The target is an LppU/SCO3897 family protein from Mycobacteroides abscessus.

Target sequence: MRKLHPALAALTCAAILAGCSSTEGSGGTTKTNESAKPSAQLNLTDIPGQFLQPSTLTDAGESLAPVHSCVNVGGAANRAELTIVDCGSKRHTYWVVRRVVTPDQCGDTDRPFYNNTAEGGEWTACLDLAWDNSHCMDIRKFDVFKVDCNAESKYRKLKPIKIITGAVTATDCPGIGFPHPARRFTICAEIVN

Starting binder sequence: MDKEKFKKETEKKMRRLIYYIRNNNFDDKEKTIALLKAMKYIAEALGSSPIVKELEELLDALE

In silico complex, binder last:
Amino acid sequence: MRKLHPALAALTCAAILAGCSSTEGSGGTTKTNESAKPSAQLNLTDIPGQFLQPSTLTDAGESLAPVHSCVNVGGAANRAELTIVDCGSKRHTYWVVRRVVTPDQCGDTDRPFYNNTAEGGEWTACLDLAWDNSHCMDIRKFDVFKVDCNAESKYRKLKPIKIITGAVTATDCPGIGFPHPARRFTICAEIVN
Amino acid sequence: MDKEKFKKETEKKMRRLIYYIRNNNFDDKEKTIALLKAMKYIAEALGSSPIVKELEELLDALE
Repeated sequence: MRKLHPALAALTCAAILAGCSSTEGSGGTTKTNESAKPSAQLNLTDIPGQFLQPSTLTDAGESLAPVHSCVNVGGAANRAELTIVDCGSKRHTYWVVRRVVTPDQCGDTDRPFYNNTAEGGEWTACLDLAWDNSHCMDIRKFDVFKVDCNAESKYRKLKPIKIITGAVTATDCPGIGFPHPARRFTICAEIVN
Repeated sequence: MDKEKFKKETEKKMRRLIYYIRNNNFDDKEKTIALLKAMKYIAEALGSSPIVKELEELLDALE
């Protein structure tokens, strides 16, 4: 069982670091900025409260978006495609943390995937970004990619560096914060390279 | 329905439609853009700054 999988940011997926308080301005004011994370790894598999209860409010969409499944969201900005993928792979960009009827029921999860078709019914997968210790994320307005943290790239590479339980804003992050106010945890990440 | 409740209910419906558009291709890109622009006018009239921003970002991606 892969207990690790994480989390998330709703606001900062769109915000190009606007929600990050400790990297704005001039940097270099901090003692907690230093990512001294040598061998210790973040516990991204057991974020308390990440998976909500009840886990579903509908049976619709169960085959396409089972709760706890590992998924990718690809496709165009106006034709997103949800695909079940191998957990821990580069394509594993989101967790399905809940399945509900309408997107407003997803609360502070990082991204909804809403379906309303005659054959598939009305359902929403509530998705959290699948941060892990082995990859960096390139989070854009409509796309998320996992990339090697050491690869040369024109892309931004966000590496998770801290989980703050109880924090509901990004202000305590030494880098960029991905807050979850209702579930009361924040993922802190930093841009590498 | 008071003004605040009307605004909140309208915002829910607009978000639902935004996510429907994002996951299901309308047949015509130009009609989709026109629909998003009409929704933006409504969101501006409601004073729903977060929804206006979401619509602007989606329009930027499609235009």

All structures and changes in binding described here are computed predictions, not measurements.

The first candidate carries N25F/L62M, in a loop and the third helix of the binder. The starting design has no reliable placement on the target, so neither original residue has known contacts. Predicted affinity is lower, and the starting design remains the parent. The candidate cannot be placed reliably either, which leaves the decline without a structural explanation.

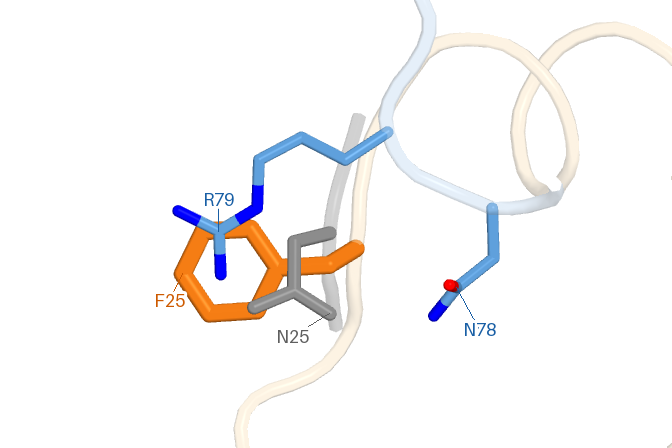
Binder mutation N25F with target N78 and R79, showing the old side chain in gray, the new one in orange and target residues in blue. These views use one predicted model apiece and draw its polar contacts as dashes; the description keeps to bonds found in a majority of the models.

E57S/A61S puts two serines into the binder's third helix, again at positions with no established partners. The pair is predicted to be harmful and is dropped. The binding mode is still uncertain, so neither serine can be singled out.

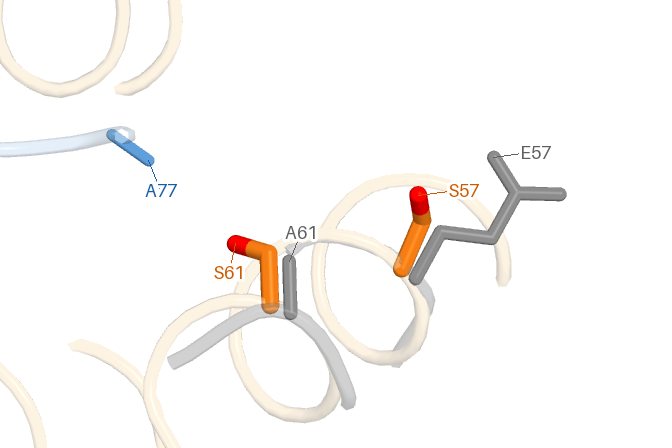
E57S/A61S with target A77, the old binder overlaid on the new pose.

K13E/F26V/E57D reverses a charge in the first helix, shrinks a hydrophobic loop residue and shortens an acid in the third helix. None has a defined contact beforehand. Predicted affinity rises sharply, and this candidate becomes the parent. The binder now has a credible pose, in which D57 rests against target K141 and forms a salt bridge with it, while E13 and V26 make no consistent contact. The shorter acid may hold its charge in a good position for the lysine, although the gain belongs to all three mutations together.

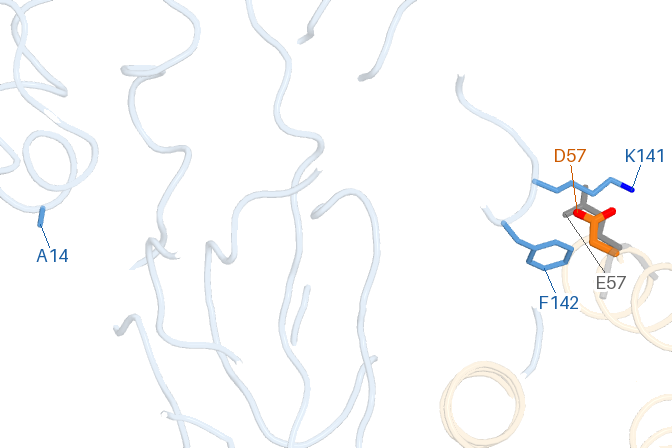
E57D with target A14, K141 and F142.

In E13K/A43M/L58F, only binder L58 starts at the interface, grazing target A77 and F142. The candidate is inferior by the score and is set aside. F58 lies against target A77, N78 and F142, the binder shifts, and its R16 gains a salt bridge to target D104. K13 and M43 have no lasting partners. Added contact evidently need not improve a design, and the contacts do not explain this loss.

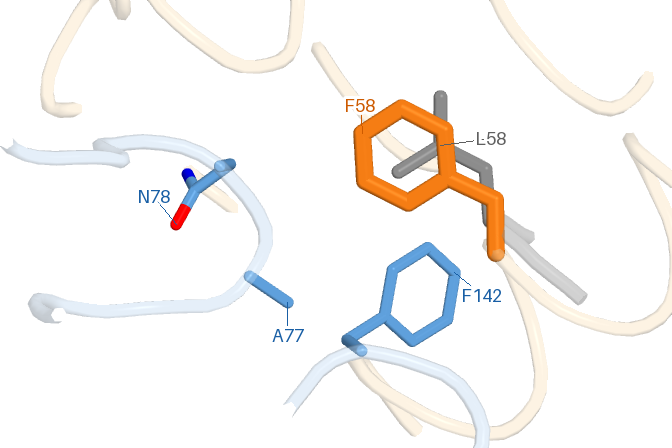
L58F with target A77, N78 and F142.

L17A/K31G trims side chains in the binder's first and second helices, neither of which touches the target consistently. The change is predicted to be harmless but brings no clear gain, so the parent stays. Although the pose moves, both positions remain free of steady contact, which probably explains the tolerance.

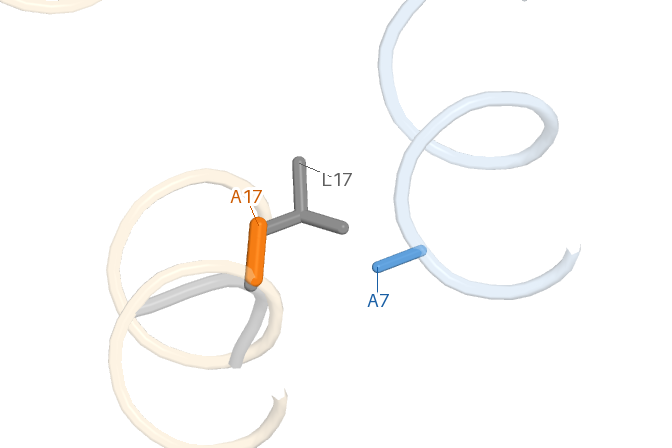
L17A with target A7, the old binder overlaid on the new pose.

R22W/N23L alters the end of the binder's first helix. R22 makes backbone hydrogen bonds with target R79 and A80 and leans on target F142, though its charge lies near that of target R111. N23 sits against target F113 and hydrogen bonds to the backbone of target Y114. Predicted affinity falls steeply, and the candidate, which has no dependable pose, is rejected. Two hydrophobic side chains probably fit poorly where polar groups meet the target's backbone.

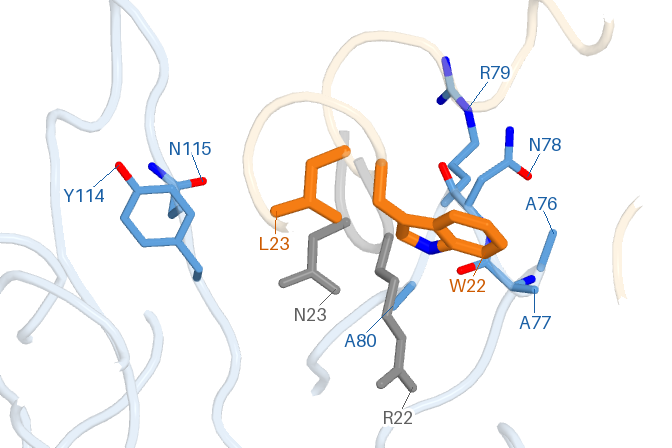
R22W/N23L overlaid on the parent's pose, with target A76, A77, N78, R79, A80, Y114 and N115.

N23Q/L58M lengthens the binder amide that bonds to target Y114 and replaces the leucine that brushes target A77 and F142. This pair is predicted to be very harmful and is not kept. No reliable pose remains. Glutamine preserves the chemistry of asparagine, so its extra reach may be the difficulty, but M58 could also contribute.

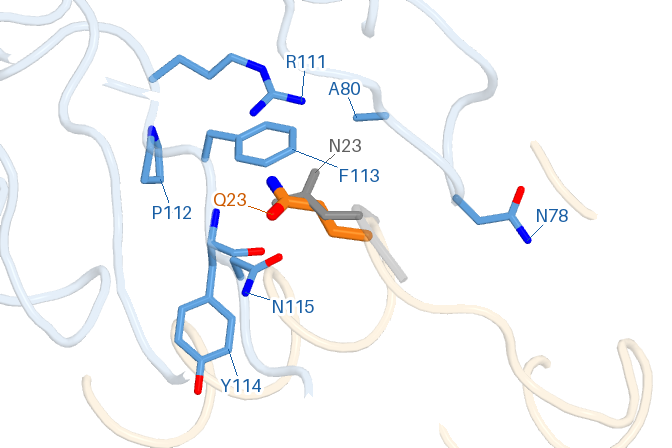
N23Q overlaid on the parent's pose, with target N78, A80 and R111 through N115.

I18D/S48E/L59I changes the binder's first helix, a loop and the third helix, at positions lacking regular target contact. Predicted affinity is much lower, and the parent is retained. The candidate loses its defined placement. Lost contacts cannot account for this, but aspartate in place of a hydrophobic helix residue might destabilize the binder's own fold.

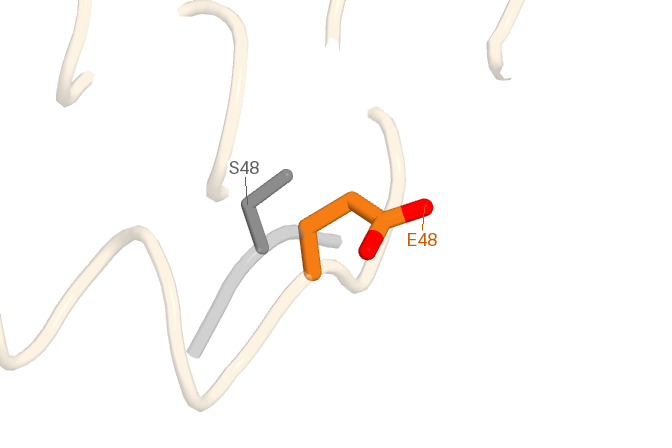
S48E overlaid on the parent's pose, with no target residue near enough to draw.

N23L/N25S/A61F replaces three contact residues: binder N23 meets target F113 and Y114, N25 lies on target R79, and A61 on target F142. The candidate is far inferior by the score and is discarded, with no trustworthy pose. Leucine again removes the side chain's ability to hydrogen bond at position 23, while phenylalanine may crowd a space that alanine fits. Their effects cannot be separated from that of N25S.

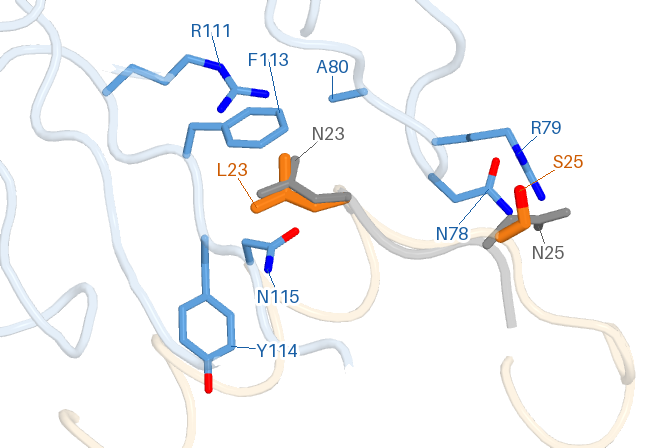
N23L/N25S overlaid on the parent's pose, with target N78, R79, A80, R111, F113, Y114 and N115.

Next comes R16N/Y19W/N25K. In the parent, binder R16 contacts target P103 and Y114, Y19 contacts target P103 and P112, and N25 contacts target R79. Predicted affinity falls a long way, so the parent stands. The binder can no longer be positioned with confidence. Plausible causes include the shorter reach at 16, a bulkier ring against the prolines, and a lysine beside a target arginine.

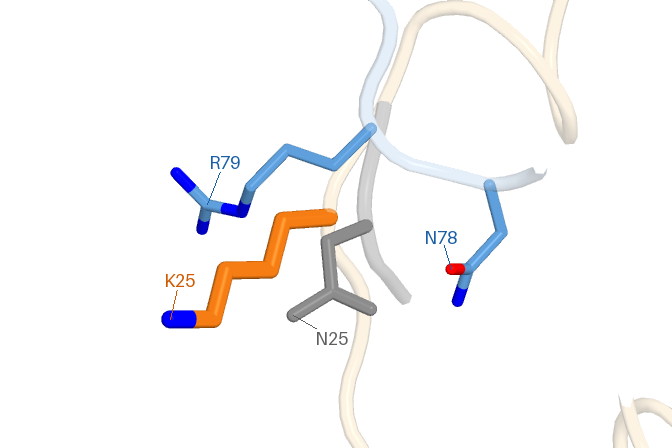
N25K overlaid on the parent's pose, with target N78 and R79.

L17A/N23D combines the trimming of a noncontacting leucine with an acid in place of the binder asparagine that meets target F113 and Y114. The combination is predicted to be very helpful and becomes the parent. D23 keeps the hydrogen bond to the backbone of target Y114, packs against target F113 and Y114, and adds a salt bridge to target R111. As the pose adjusts, binder R22 leaves target F142 and bonds to the backbone of target P112, and binder N24 settles against target N115.

A17 still has no steady partner, and L17A made little difference when paired with K31G, so N23D is the likelier source of the gain. Aspartate retains the length of asparagine while supplying a charge complementary to the target arginine.

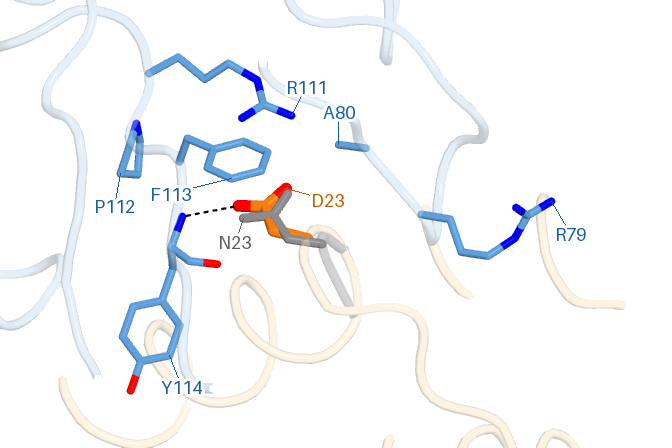
N23D with target R79, A80, R111, P112, F113 and Y114.

I21L/R22G/N25V acts on either side of binder D23. I21 just reaches target N78, and N25 rests on target R79. R22 lies against target R111 and hydrogen bonds to the backbone of target R79, A80 and P112. Predicted affinity is far lower, no convincing pose survives, and the candidate is dropped. Glycine can still form backbone bonds, but it removes side-chain packing and may loosen the helix end that presents them. The other two mutations may share the blame.

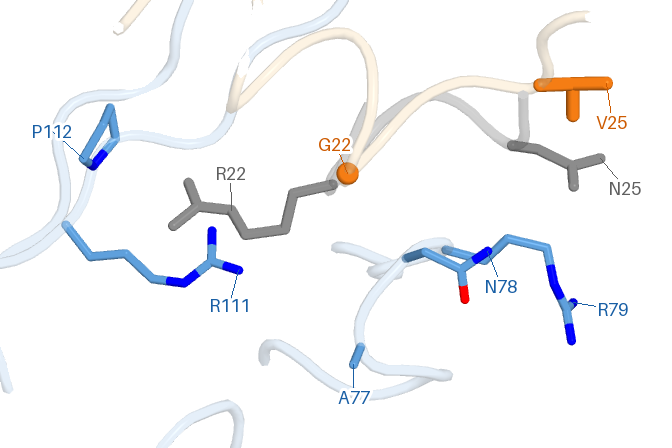
R22G/N25V overlaid on the parent's pose, with target A77, N78, R79, R111 and P112.

T32A/L59I changes the binder's second and third helices at positions with no persistent target contact. Predicted affinity rises, and the candidate is adopted as the parent. The pose shifts, yet neither new residue gains a steady partner, so direct contacts do not explain the improvement. Alanine's preference for helices, or altered packing within the binder, might be responsible.

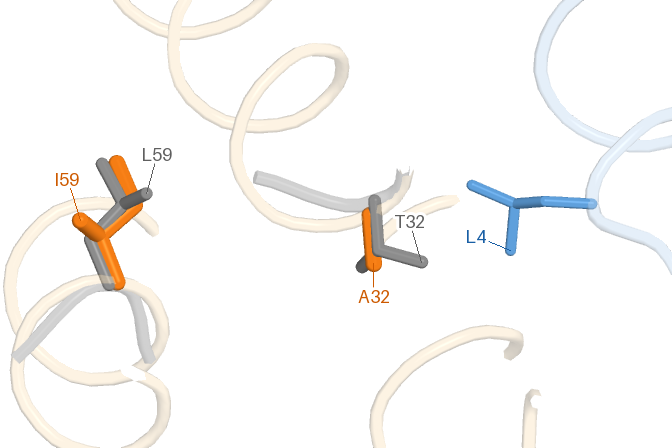
T32A/L59I with target L4, the old binder overlaid on the new pose.

P50D/D60E replaces two residues of the binder's third helix that have no stable hold on the target. The score shows essentially no change, and the parent is kept. In a shifted pose, E60 forms a salt bridge with target K141, while D50 stays unengaged. Binder D57 already pairs with that lysine in the parent, so a second acid may have little to add.

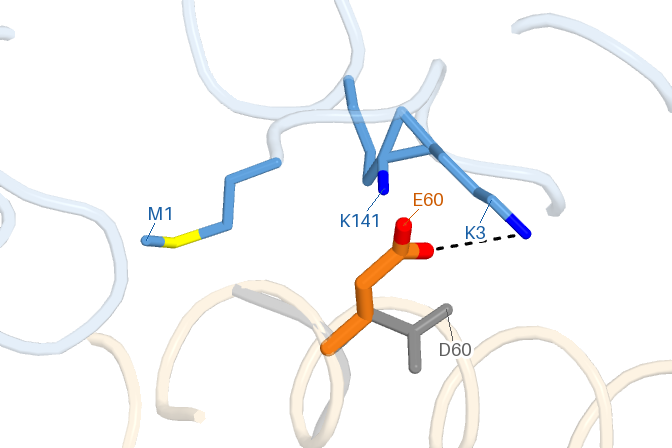
D60E with target M1, K3 and K141.

E13F/D27E concerns two marginal contacts: binder E13 skims target C13, A14 and A15, and binder D27, in a loop, skims target R2 and K3. The mutations are predicted to be harmless, without enough benefit to be carried forward. Neither new side chain holds a contact. The binder moves, its N25 gaining a backbone hydrogen bond to target N78 and its D57 losing contact with target F142. The original light contacts probably contribute little.

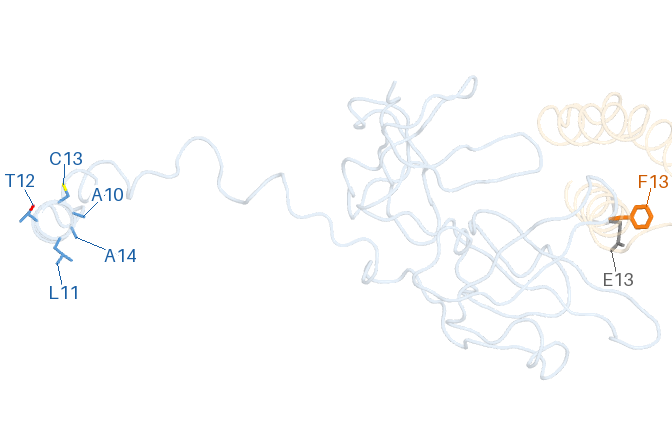
E13F with target A10, L11, T12, C13 and A14.

In E11Y/D23L, binder E11 starts in slight contact with target A15 and I16, whereas D23 pairs with target R111 and engages target F113 and Y114. Predicted affinity falls heavily, and the candidate is rejected without a reliable pose. Leucine can supply neither the salt bridge nor a side-chain hydrogen bond. Every candidate with leucine here has fared badly, which implicates position 23, though always alongside other mutations.

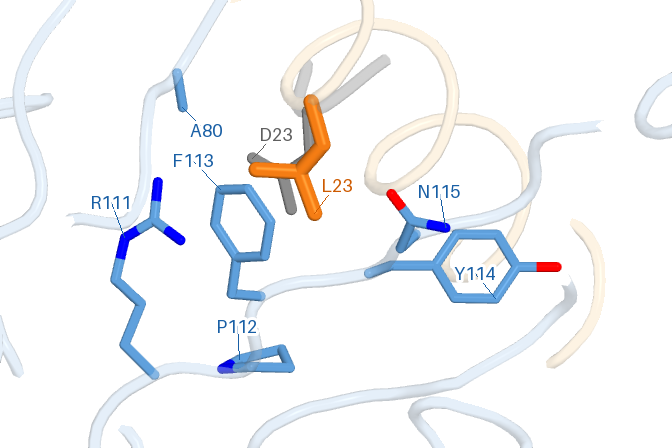
D23L overlaid on the parent's pose, with target A80 and R111 through N115.

K31G/P50D/K53F changes three positions in the binder's second and third helices, all without regular target partners. Predicted affinity is about the same, and the parent remains. Only F53 among them makes contact, with target H5. As the pose shifts, binder N24 gains target N116, but binder D57 loses target F142 and L58 loses target A77. These gains and losses may roughly cancel.

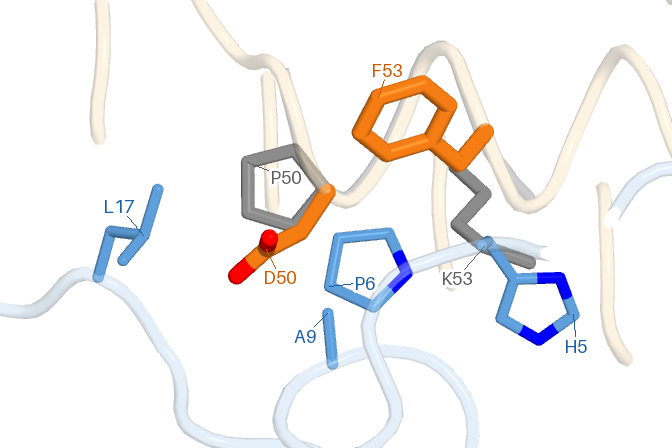
K53F/P50D with target H5, P6, A9 and L17, the old binder overlaid on the new pose.

F6R/Y19E/D27E replaces binder F6, which has no steady target contact, Y19, which lies against target P103, P112 and Y114, and D27, which grazes target R2 and K3. The set is predicted to be strongly harmful and is discarded, its pose no longer defined. D27E was tolerated earlier, pointing toward the other two mutations. Glutamate probably cannot replace a ring against prolines and tyrosine, and arginine at 6 might disturb the binder's fold.

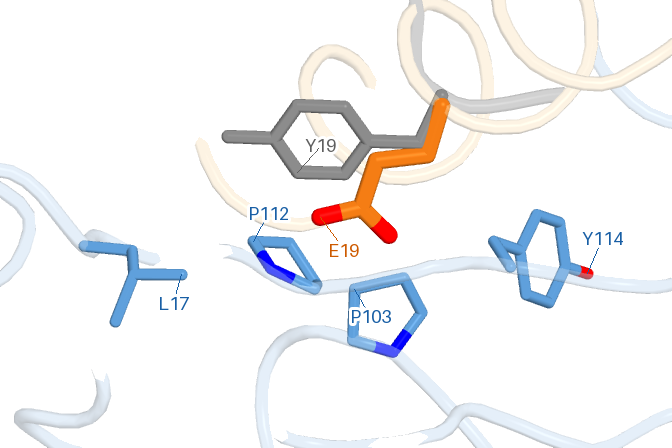
Y19E overlaid on the parent's pose, with target L17, P103, P112 and Y114.

The best design overall is the parent established by T32A/L59I. It carries K13E/L17A/N23D/F26V/T32A/E57D/L59I, has a confidently modelled interface, and is far superior to the start by the score.

Final binder sequence: MDKEKFKKETEKEMRRAIYYIRDNNVDDKEKAIALLKAMKYIAEALGSSPIVKELEDLIDALE

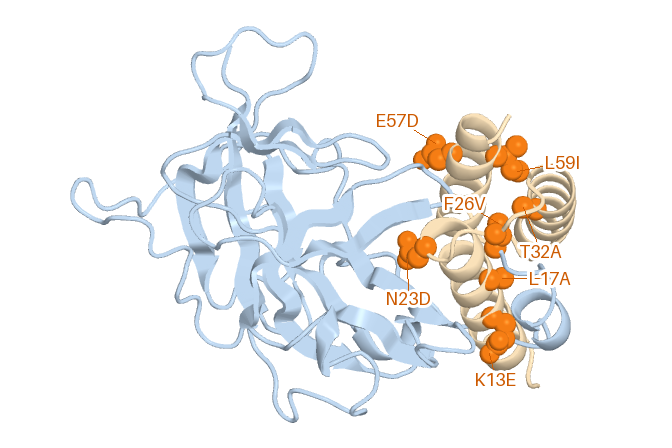
The final complex, with the target in pale blue, the binder in pale orange and side chains that differ from the start as orange spheres.

The predictions favor an interface centered on the binder's first helix and the following loop. Position 23 is best served by a short acid that pairs with target R111 and bonds to the backbone of target Y114. Around it, binder R22 bonds to the backbone of target R79, A80 and P112, N24 to that of target Y114 and N116, and N25 to target R79. Tyrosine at 19 covers target P103, P112 and Y114, and tyrosine at 20 meets target A7, Y114 and N116. Basic residues at 12 and 16 pair with target D104 and E122, respectively.

The third helix supplies a second patch, with aspartate at 57 for target K141, and L58, A61 and L62 as aliphatic packing against target A77, N78 and F142. From the second helix, L35 and M39 meet target L8 and L11.

The predictions disfavor leucine or glutamine at 23, replacement of Y19, R22 or N25, aromatic bulk at 58 or 61, and charges at hydrophobic positions 6 and 18, although each warning comes from combined mutations. They give little reward for extra peripheral contacts, favoring instead a close match of length and charge at the center of the interface.